Designing a helical minibinder against an asterid PGG domain-containing protein

This site poses a problem of mixed chemistry. It is a largely helical surface where leucine, methionine and alanine lie among aromatic rings and acidic side chains. A binder has to cover the greasy parts without stranding polar groups away from water. Here a 75-residue minibinder approached it with its second and third helices.

The target, a PGG domain-containing protein from asterids (possibly just one domain of it): MALPSTTQSWMNSINIPNFDHDIPAAAERDISCYLPLHIAILQGNWENASKIFENDPNAITARLTALSETPLLVAVKARQGILFVRKLVELMQPEALALTDYFGNTALHAVAVLGNIIEAKLIVEKNPDLPNIWNNDGFLPLHLAAMHGQRKMTLFLLSVTRDDEESKPYEGEAGATLMRFAINVGFYDLALDLLGRNPKLAWKDFSPLEVMAQEHSAFPSGTCFNIWKCFIYTC

The starting binder: SKEEMIEELIERYRDLLDEAEEIHENMKSPEDKERIDELIQEMIQTLKALQKVSDDEEQMKELIIELIEFLKKVN

Computed backbone of the complex, before any changes:
């Protein structure tokens, strides 16, 4: 947890389930009750999944895992593909796409990490508000895409993420995090776009100069200078 | 004076950028690439020094944009 969400006034009122102590009895029952659905989705077996959805209207929004994952979240994380994901999305009301896992991640957060642009476009078309949903760590899908080096996904999400009084994706620590990642991975087009959106990202509190100095440092050591770049290239 | 220090730092940054751009346009050897990298580090340190003494946010943004545009060009 590198980025606190302390700018939100939620700390005293929000309960986050504790897996070790506070899993609700209803969540345990749903996991047990929907085990056949969970298996069908992991297998990519639409025939079996669709029979369950036809017989139980609540199944499409059921929480199938201890991490509170819906069928769509399970399918996306299992990489079941556009045909399976489209069929799930067609069964969901737009508001249901905003359901989050235990960490506050929607399906759009998950596809942003994975870089699956076709699924991202499908999900955003159904619910255009998803790009502006923050997870529990204070990240939009845009931030996760940038953090995981998903260049094409980051550009797509830039084009669909609203920047208004209610949503401020390029300000504060979230904006600074985007700028640091952009410089770290050499995504200079993103860095320039961010400065156009929030010029204060060039200023003292969020200065990119310290990151640039590290990027151009001649470190011939075997230590990975940039964990993100190191992770990409070793895989 | 503070104003004189600011003017000297901006002039130094401009001279460094001009030299780096000229070397890049005429690049012929690995030594040229190494010299450009040195100039980039000097530009970064010059802008860091400027940032400590200047309160002109718009000017700082413009100089940083110029540096990023150059980094994009040479990479």
């Amino acid at each position: 947890m590198a980025l606190p969400s302390t700018t939100q006034s939620w700390m005293n009122s929000i309960n986050i389930p504790n897996f070790d102590h506070d899993i609700p009895a209803a969540a345990e029952r749903d996991i047990s009750c929907y085990l056949p659905l969970h298996i069908a989705i992991l297998q990519g077996n639409w025939e079996n999944a669709s029979k369950i959805f036809e017989n139980d209207p609540n199944a499409i929004t059921a929480r199938l895992t201890a991490l509170s994952e819906t069928p769509l979240l399970v399918a996306v994380k299992a990489r079941q593909g556009i045909l399976f994901v489209r069929k799930l999305v067609e069964l969901m009301q737009p508001e249901a796409l905003a359901l989050t896992d235990y960490f506050g991640n929607t399906a759009l957060h998950a596809v942003a990490v994975l870089g699956n642009i076709i699924e991202a476009k499908l999900i955003v078309e159904k619910n255009p508000d998803l790009p502006n949903i923050w997870n529990n760590d204070g990240f939009l899908p845009l931030h996760l895409a940038a953090m995981h080096g998903q260049r094409k996904m980051t550009l797509f999400l830039l084009s669909v993420t609203r920047d208004d009084e209610e949503s401020k994706p390029y300000e504060g620590e979230a904006g600074a995090t985007l700028m640091r990642f952009a410089i770290n991975v050499g995504f200079y087009d993103l860095a320039l776009d961010l400065l156009g959106r929030n010029p204060k990202l060039a200023w003292k509190d969020f200065s990119p100069l310290e990151v640039m100095a590290q990027e151009h440092s001649a470190f011939p050591s075997g230590t990975c200078f940039n964990i993100w770049k190191c992770f990409i290239y070793t895989c | 004076s503070k104003e004189e220090m600011i003017e000297e730092l901006i002039e130094r940054y401009r001279d460094l950028l001009d030299e780096a751009e000229e070397i890049h346009e005429n690049m012929k050897s690995p030594e040229d690439k190494e010299r450009i990298d040195e100039l980039i580090q000097e530009m970064i340190q010059t802008l860091k020094a400027l940032q400590k003494v200047s309160d002109d946010e718009e000017q700082m943004k413009e100089l940083i944009i110029e540096l990023i545009e150059f980094l994009k060009k040479v990479n």

Every structure and effect below comes from computed estimates of the interface, and none was measured. Each variant was built on, and compared with, the best design so far. Residues numbered up to 75 are the binder's, and all higher numbers are the target's.

1. E57M+L71H changed both ends of helix 3, where Glu57 lay against the target's Trp203 and Leu71 against Tyr188. The pair was predicted to destabilize the complex severely. No reliable binding arrangement emerged, so there were no new contacts to interpret, and neither mutation could be singled out.

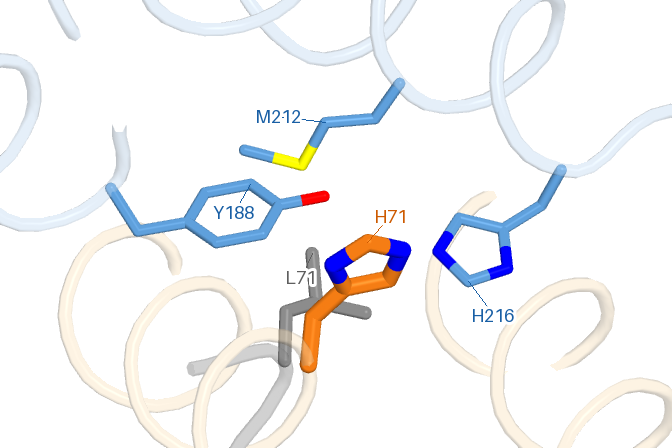
L71H overlaid on the earlier pose near Tyr188, Met212 and His216, with the old side chain gray, the new one orange and target residues blue. Dashes in these pictures mark polar contacts in a single prediction; the text counts only contacts that most of the models share.

2. Q41V+Q51L replaced two glutamines in helix 2. Gln41 touched His216, while Gln51 rested on Lys204 and hydrogen bonded to Ser207 and the Ala202 backbone. This variant was predicted to bind far worse, and its placement became uncertain. Leucine's side chain cannot make those bonds, a plausible cost, although Val41 may also have contributed.

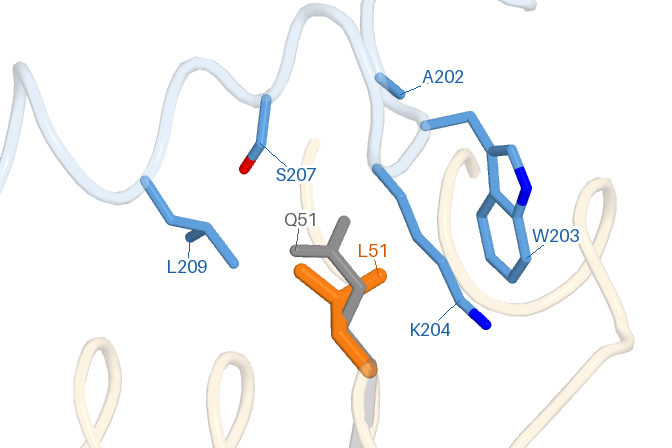
Q51L overlaid on the earlier pose beside Ala202, Lys204 and Ser207.

3. D55V altered the loop between helices 2 and 3, where Asp55 only grazed Trp203 and Lys204. Predicted binding fell sharply, with no dependable pose. So faint a contact hardly explains that, but a branched, hydrophobic residue may have suited the turn poorly.

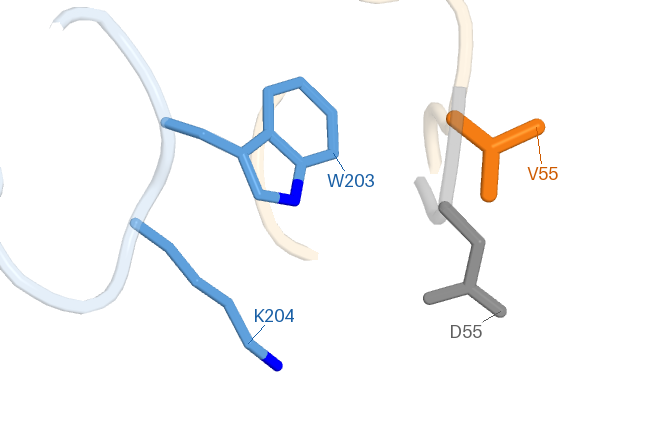
D55V with the target's Trp203 and Lys204.

4. Q41Y+D56E changed Gln41, which lay against His216, and the loop residue Asp56, which brushed Trp203. The variant was predicted to bind worse. The binder shifted, neither new residue held a consistent contact, and Gln51 lost its hydrogen bond to Ser207. The bulky tyrosine may have disturbed the seating, but its effect was not isolated.

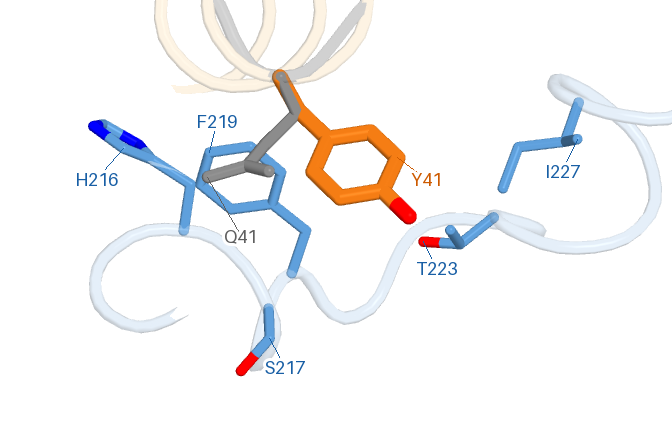
Q41Y near His216, Ser217 and Phe219, with the old binder overlaid on the new pose.

5. D37T+E69F replaced two acids: Asp37 in helix 2, at the fringe of His216, and Glu69 in helix 3, resting on Leu192. A large destabilization was predicted. Phenylalanine beside a leucine looks reasonable on paper, but no trustworthy pose remained to show what either mutation did.

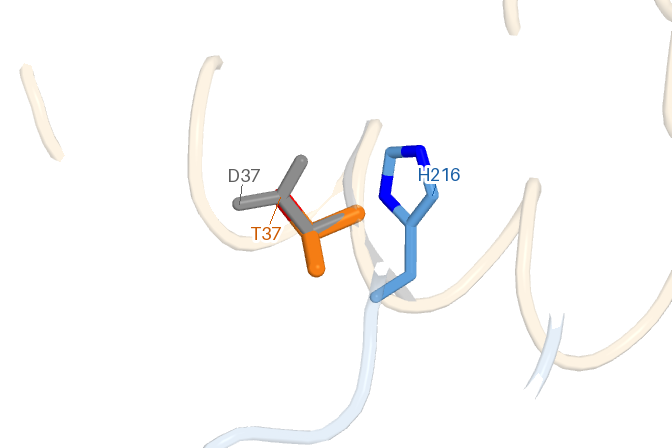
D37T overlaid on the earlier pose near His216.

6. I40R+I64Y exchanged two isoleucines, Ile40 against His216 and Ile64 against Ala202 and Leu209. Predicted binding was essentially unchanged. Arg40 formed a salt bridge with Glu215 and hydrogen bonds to the Met212 and Ala213 backbone. Tyr64 kept the old contacts, added Pro208 and Met212, and bonded to Ser207. However, Asp37 came close to the like-charged Glu215, and Lys61 lost touch with Ala202. Such costs may have cancelled the gains, and the pair was not kept.

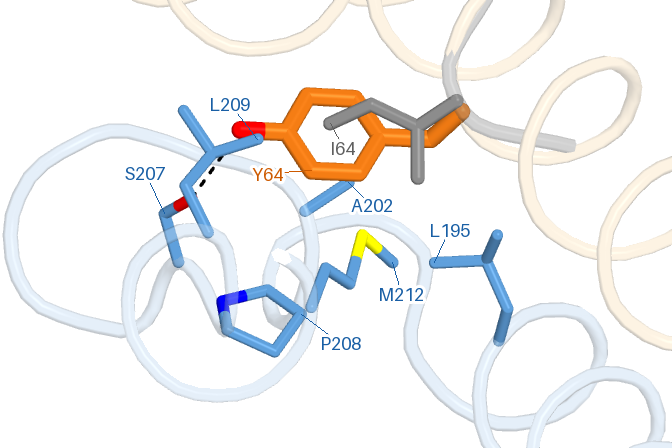
I64Y among Ala202, Ser207, Pro208, Leu209 and Met212.

7. D55L returned to the loop aspartate at the edge of Trp203 and Lys204. The complex was predicted to be much less stable, with no well-defined arrangement. Since leucine fared like valine, the trouble probably lay in putting a sizeable hydrophobic group in this turn, beyond any effect of valine's shape.

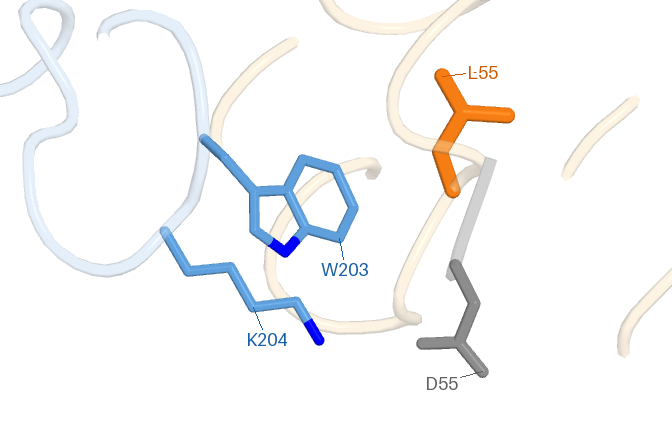
D55L overlaid on the earlier pose beside Trp203 and Lys204.

8. Q45M+N75F put hydrophobic residues at two margins, where Gln45 in helix 2 skimmed Ala213 and the terminal Asn75 skimmed Tyr188. The prediction was for far weaker binding. The binder had no convincing position, and the slight original contacts do not explain why.

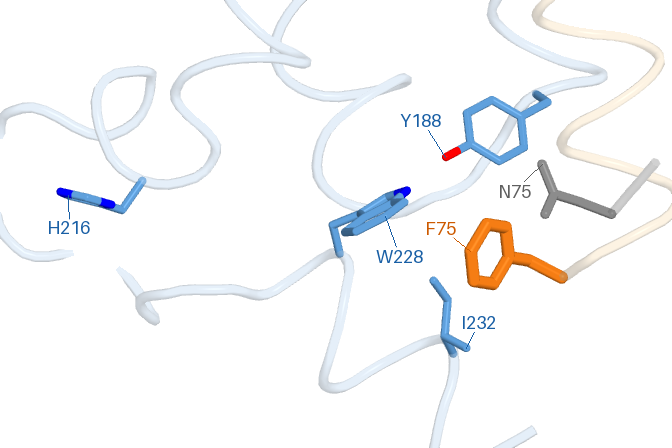
N75F with Tyr188, His216, Trp228 and Ile232.

9. S54Y+N75L changed the loop's Ser54, in glancing contact with Trp203 and Lys204, along with Asn75 near Tyr188. These mutations were predicted to destabilize the complex greatly, leaving the pose unresolved. Tyrosine might have crowded the turn, though both variants with a hydrophobic residue at 75 had now fared badly, so either site could be responsible.

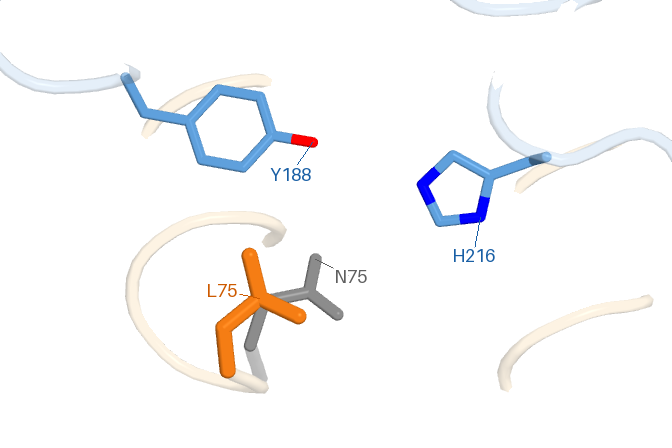
N75L overlaid on the earlier pose near Tyr188 and His216.

10. D37S on its own shortened the aspartate that just reached His216. It was predicted to bind much worse, again without a credible pose. Together with the threonine variant, this suggested that the acid mattered, though its marginal contact does not reveal how.

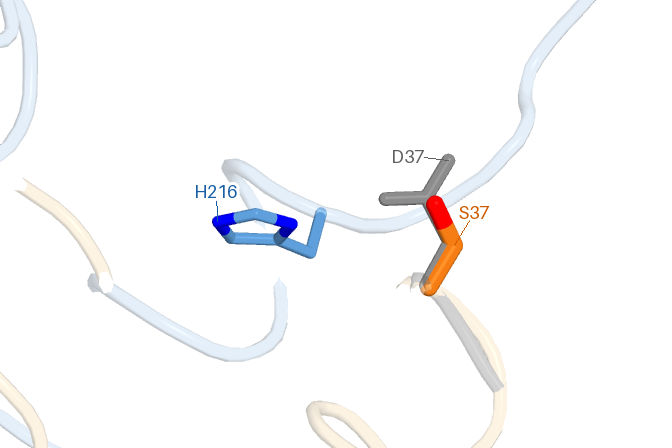
D37S overlaid on the earlier pose near His216.

11. K61Y replaced a helix 3 lysine that lay across Pro199 and Ala202. The mutation was predicted to stabilize the complex. Tyr61 retained both contacts, added packing against Leu195 and hydrogen bonded to that residue's backbone, while Ile65 settled onto Leu192 and Leu195. The ring probably covered this nonpolar patch better than a flexible, charged chain, with the hydroxyl anchoring it. This became the best design so far.

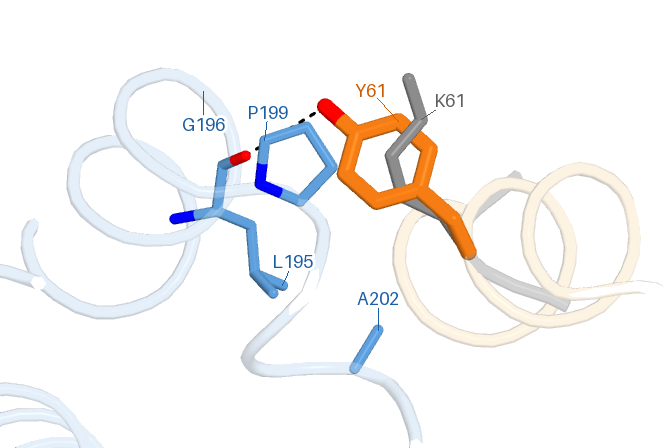
K61Y beside Leu195, Gly196, Pro199 and Ala202.

12. I68V removed one methyl group from a helix 3 residue touching Tyr188, Ala191, Leu192 and Met212. Predicted stability barely moved. Val68 held only Tyr188 and Leu192, but Leu71 now reached Met212, which may have compensated. Isoleucine was retained.

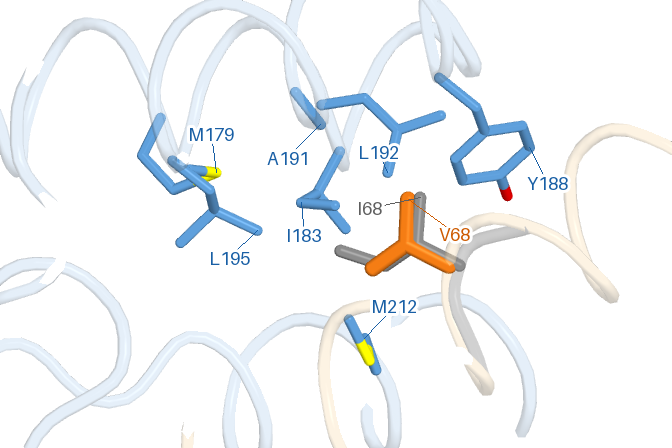
I68V among Tyr188, Ala191, Leu192 and Met212.

13. Q45A trimmed the glutamine at the rim of Ala213. The variant was predicted to bind about as well as before. Ala45 had no lasting contact, and Leu71 again met Met212. The glutamine apparently contributed little, but removing it offered no advantage, so it stayed.

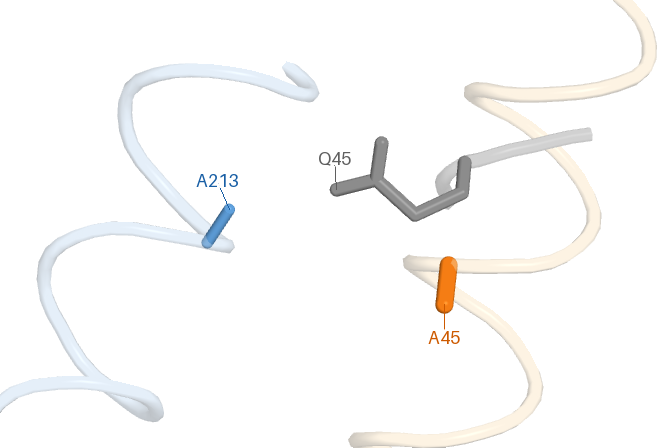
Q45A near the target's Ala213.

14. L47Y+E57V changed Leu47, which sat on Leu209 from helix 2, and Glu57, which sat on Trp203. A steep loss of binding was predicted. Val57 still touched Trp203 and Tyr47 bonded to the Ala202 backbone, but the binder moved. Lys48 lost both Leu209 and its salt bridge to Glu210, and Tyr61 lost its bond to Leu195. The larger ring may have pushed the helices out of register, although valine's share is unknown.

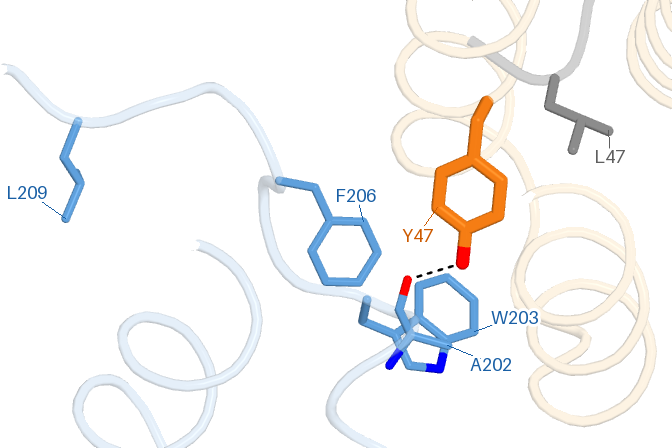
L47Y with Ala202, Trp203, Phe206 and Leu209.

15. S54H+L67F enlarged Ser54, which brushed Trp203, and Leu67, which rested on Met212 from helix 3. Together they were predicted to destabilize the complex. His54 and Phe67 merely reproduced the old contacts, while Leu71 picked up Met212. The extra bulk may have caused strain, but the contacts show no clear cause.

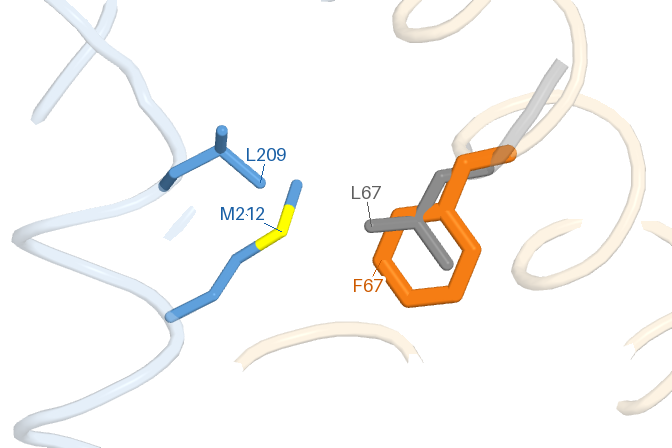
L67F beside Leu209 and Met212.

16. D55G removed the side chain of the loop aspartate, now lightly touching only Trp203. It made no appreciable difference to predicted binding and was not adopted. Gly55 had no persistent contact, and Leu71 touched Met212. Aspartate and glycine both accommodate turns well, so loop geometry could explain why valine and leucine differed, though those were tested before Tyr61 was present.

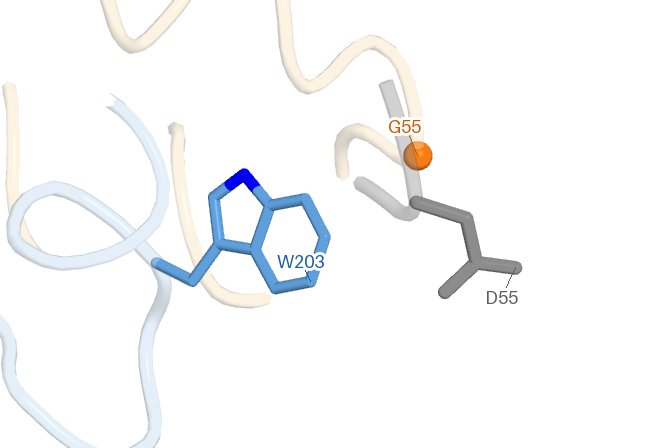
D55G near the target's Trp203.

17. I36V+E57P paired a change at Ile36, a helix 2 residue with no regular target contact, with one at Glu57 against Trp203. This variant was predicted to bind better. Val36 stayed off the interface, Pro57 lay on Trp203, and Leu71 gained Met212. Proline can stiffen the start of a helix and sits well on aromatic rings, advantages that methionine and valine would not combine. That makes it the likelier contributor, though it was never tested alone. Both mutations were carried forward.

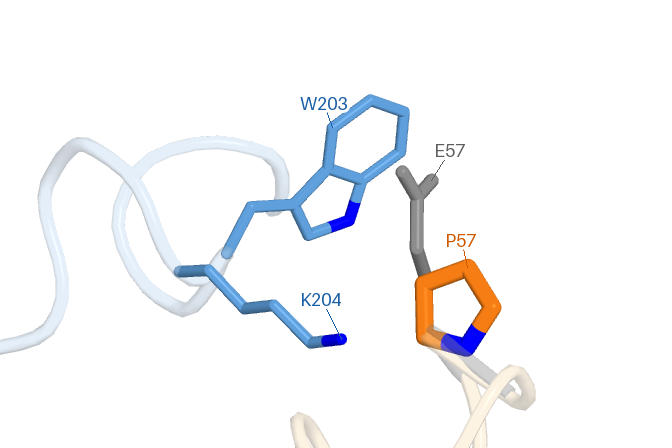
E57P beside Trp203 and Lys204.

18. Q51N+L71R shortened Gln51, which bonded to Ser207 and the Ala202 backbone and touched Lys204 and Leu209. It also replaced Leu71, which lay on Tyr188 and Met212. The pair was predicted to stabilize the complex and was kept. Asn51 switched to backbone hydrogen bonding with Lys204. Arg71 preserved leucine's packing, bonded to Tyr188 and His216, and formed a salt bridge with Glu215. Ile44 gained Leu209 and Ser54 closed on Trp203, while Ile40 left His216. Arginine's long stem and charged tip plausibly suited this boundary between greasy and polar surface better than leucine or the shorter histidine, but the credit belongs to the pair.

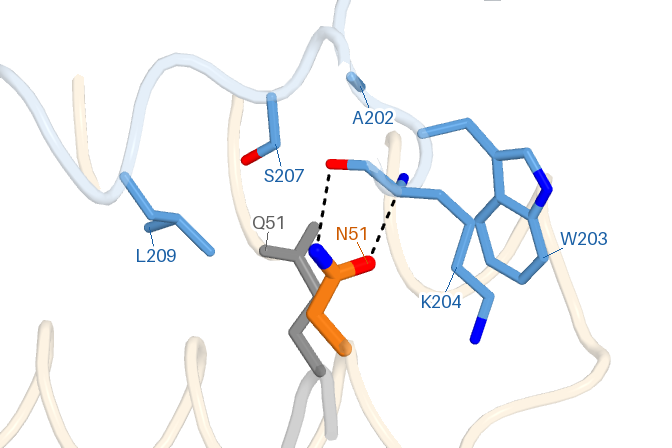
Q51N with Ala202, Trp203, Lys204, Ser207 and Leu209.

The best design overall carried I36V+Q51N+E57P+K61Y+L71R. It was predicted to bind far better than the starting binder, with a confidently modelled interface.

Its sequence: SKEEMIEELIERYRDLLDEAEEIHENMKSPEDKERVDELIQEMIQTLKALNKVSDDPEQMYELIIELIEFRKKVN

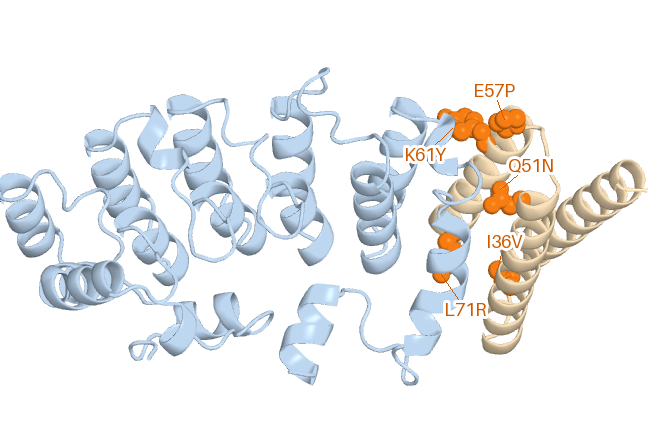
The final complex, with the target pale blue, the binder pale orange and side chains that differ from the start as orange spheres.

For this target, the predictions favor a center of moderately sized aliphatic side chains. The binder's Ile44, Leu47, Ile64, Ile65, Leu67 and Ile68 covered the strip formed by the target's Leu192, Leu195, Leu209 and Met212. Valine was tolerated at 68, whereas no variant with an aromatic residue at 47, 64 or 67 improved predicted binding.

Around that center, they favor side chains that both pack and bond: Tyr61 at Leu195, the only gain traced to a single mutation, and Arg71 at Tyr188, Glu215 and His216. Lys48 and Lys72 supplied positive partners for Glu210 and Asp189. At the target's loop, the preferred arrangement had Pro57 and Met60 on Trp203, with small polar residues at 51 and 54 bonding to Lys204.

The predictions argue for keeping Asp37 and against hydrophobic side chains at 55. Less certainly, since these changes came in pairs, they discourage bulk at 54 and hydrophobic replacements at 41, 51, 69 and 75. Added contacts alone were a poor guide, particularly when they came at the cost of existing hydrogen bonds and salt bridges.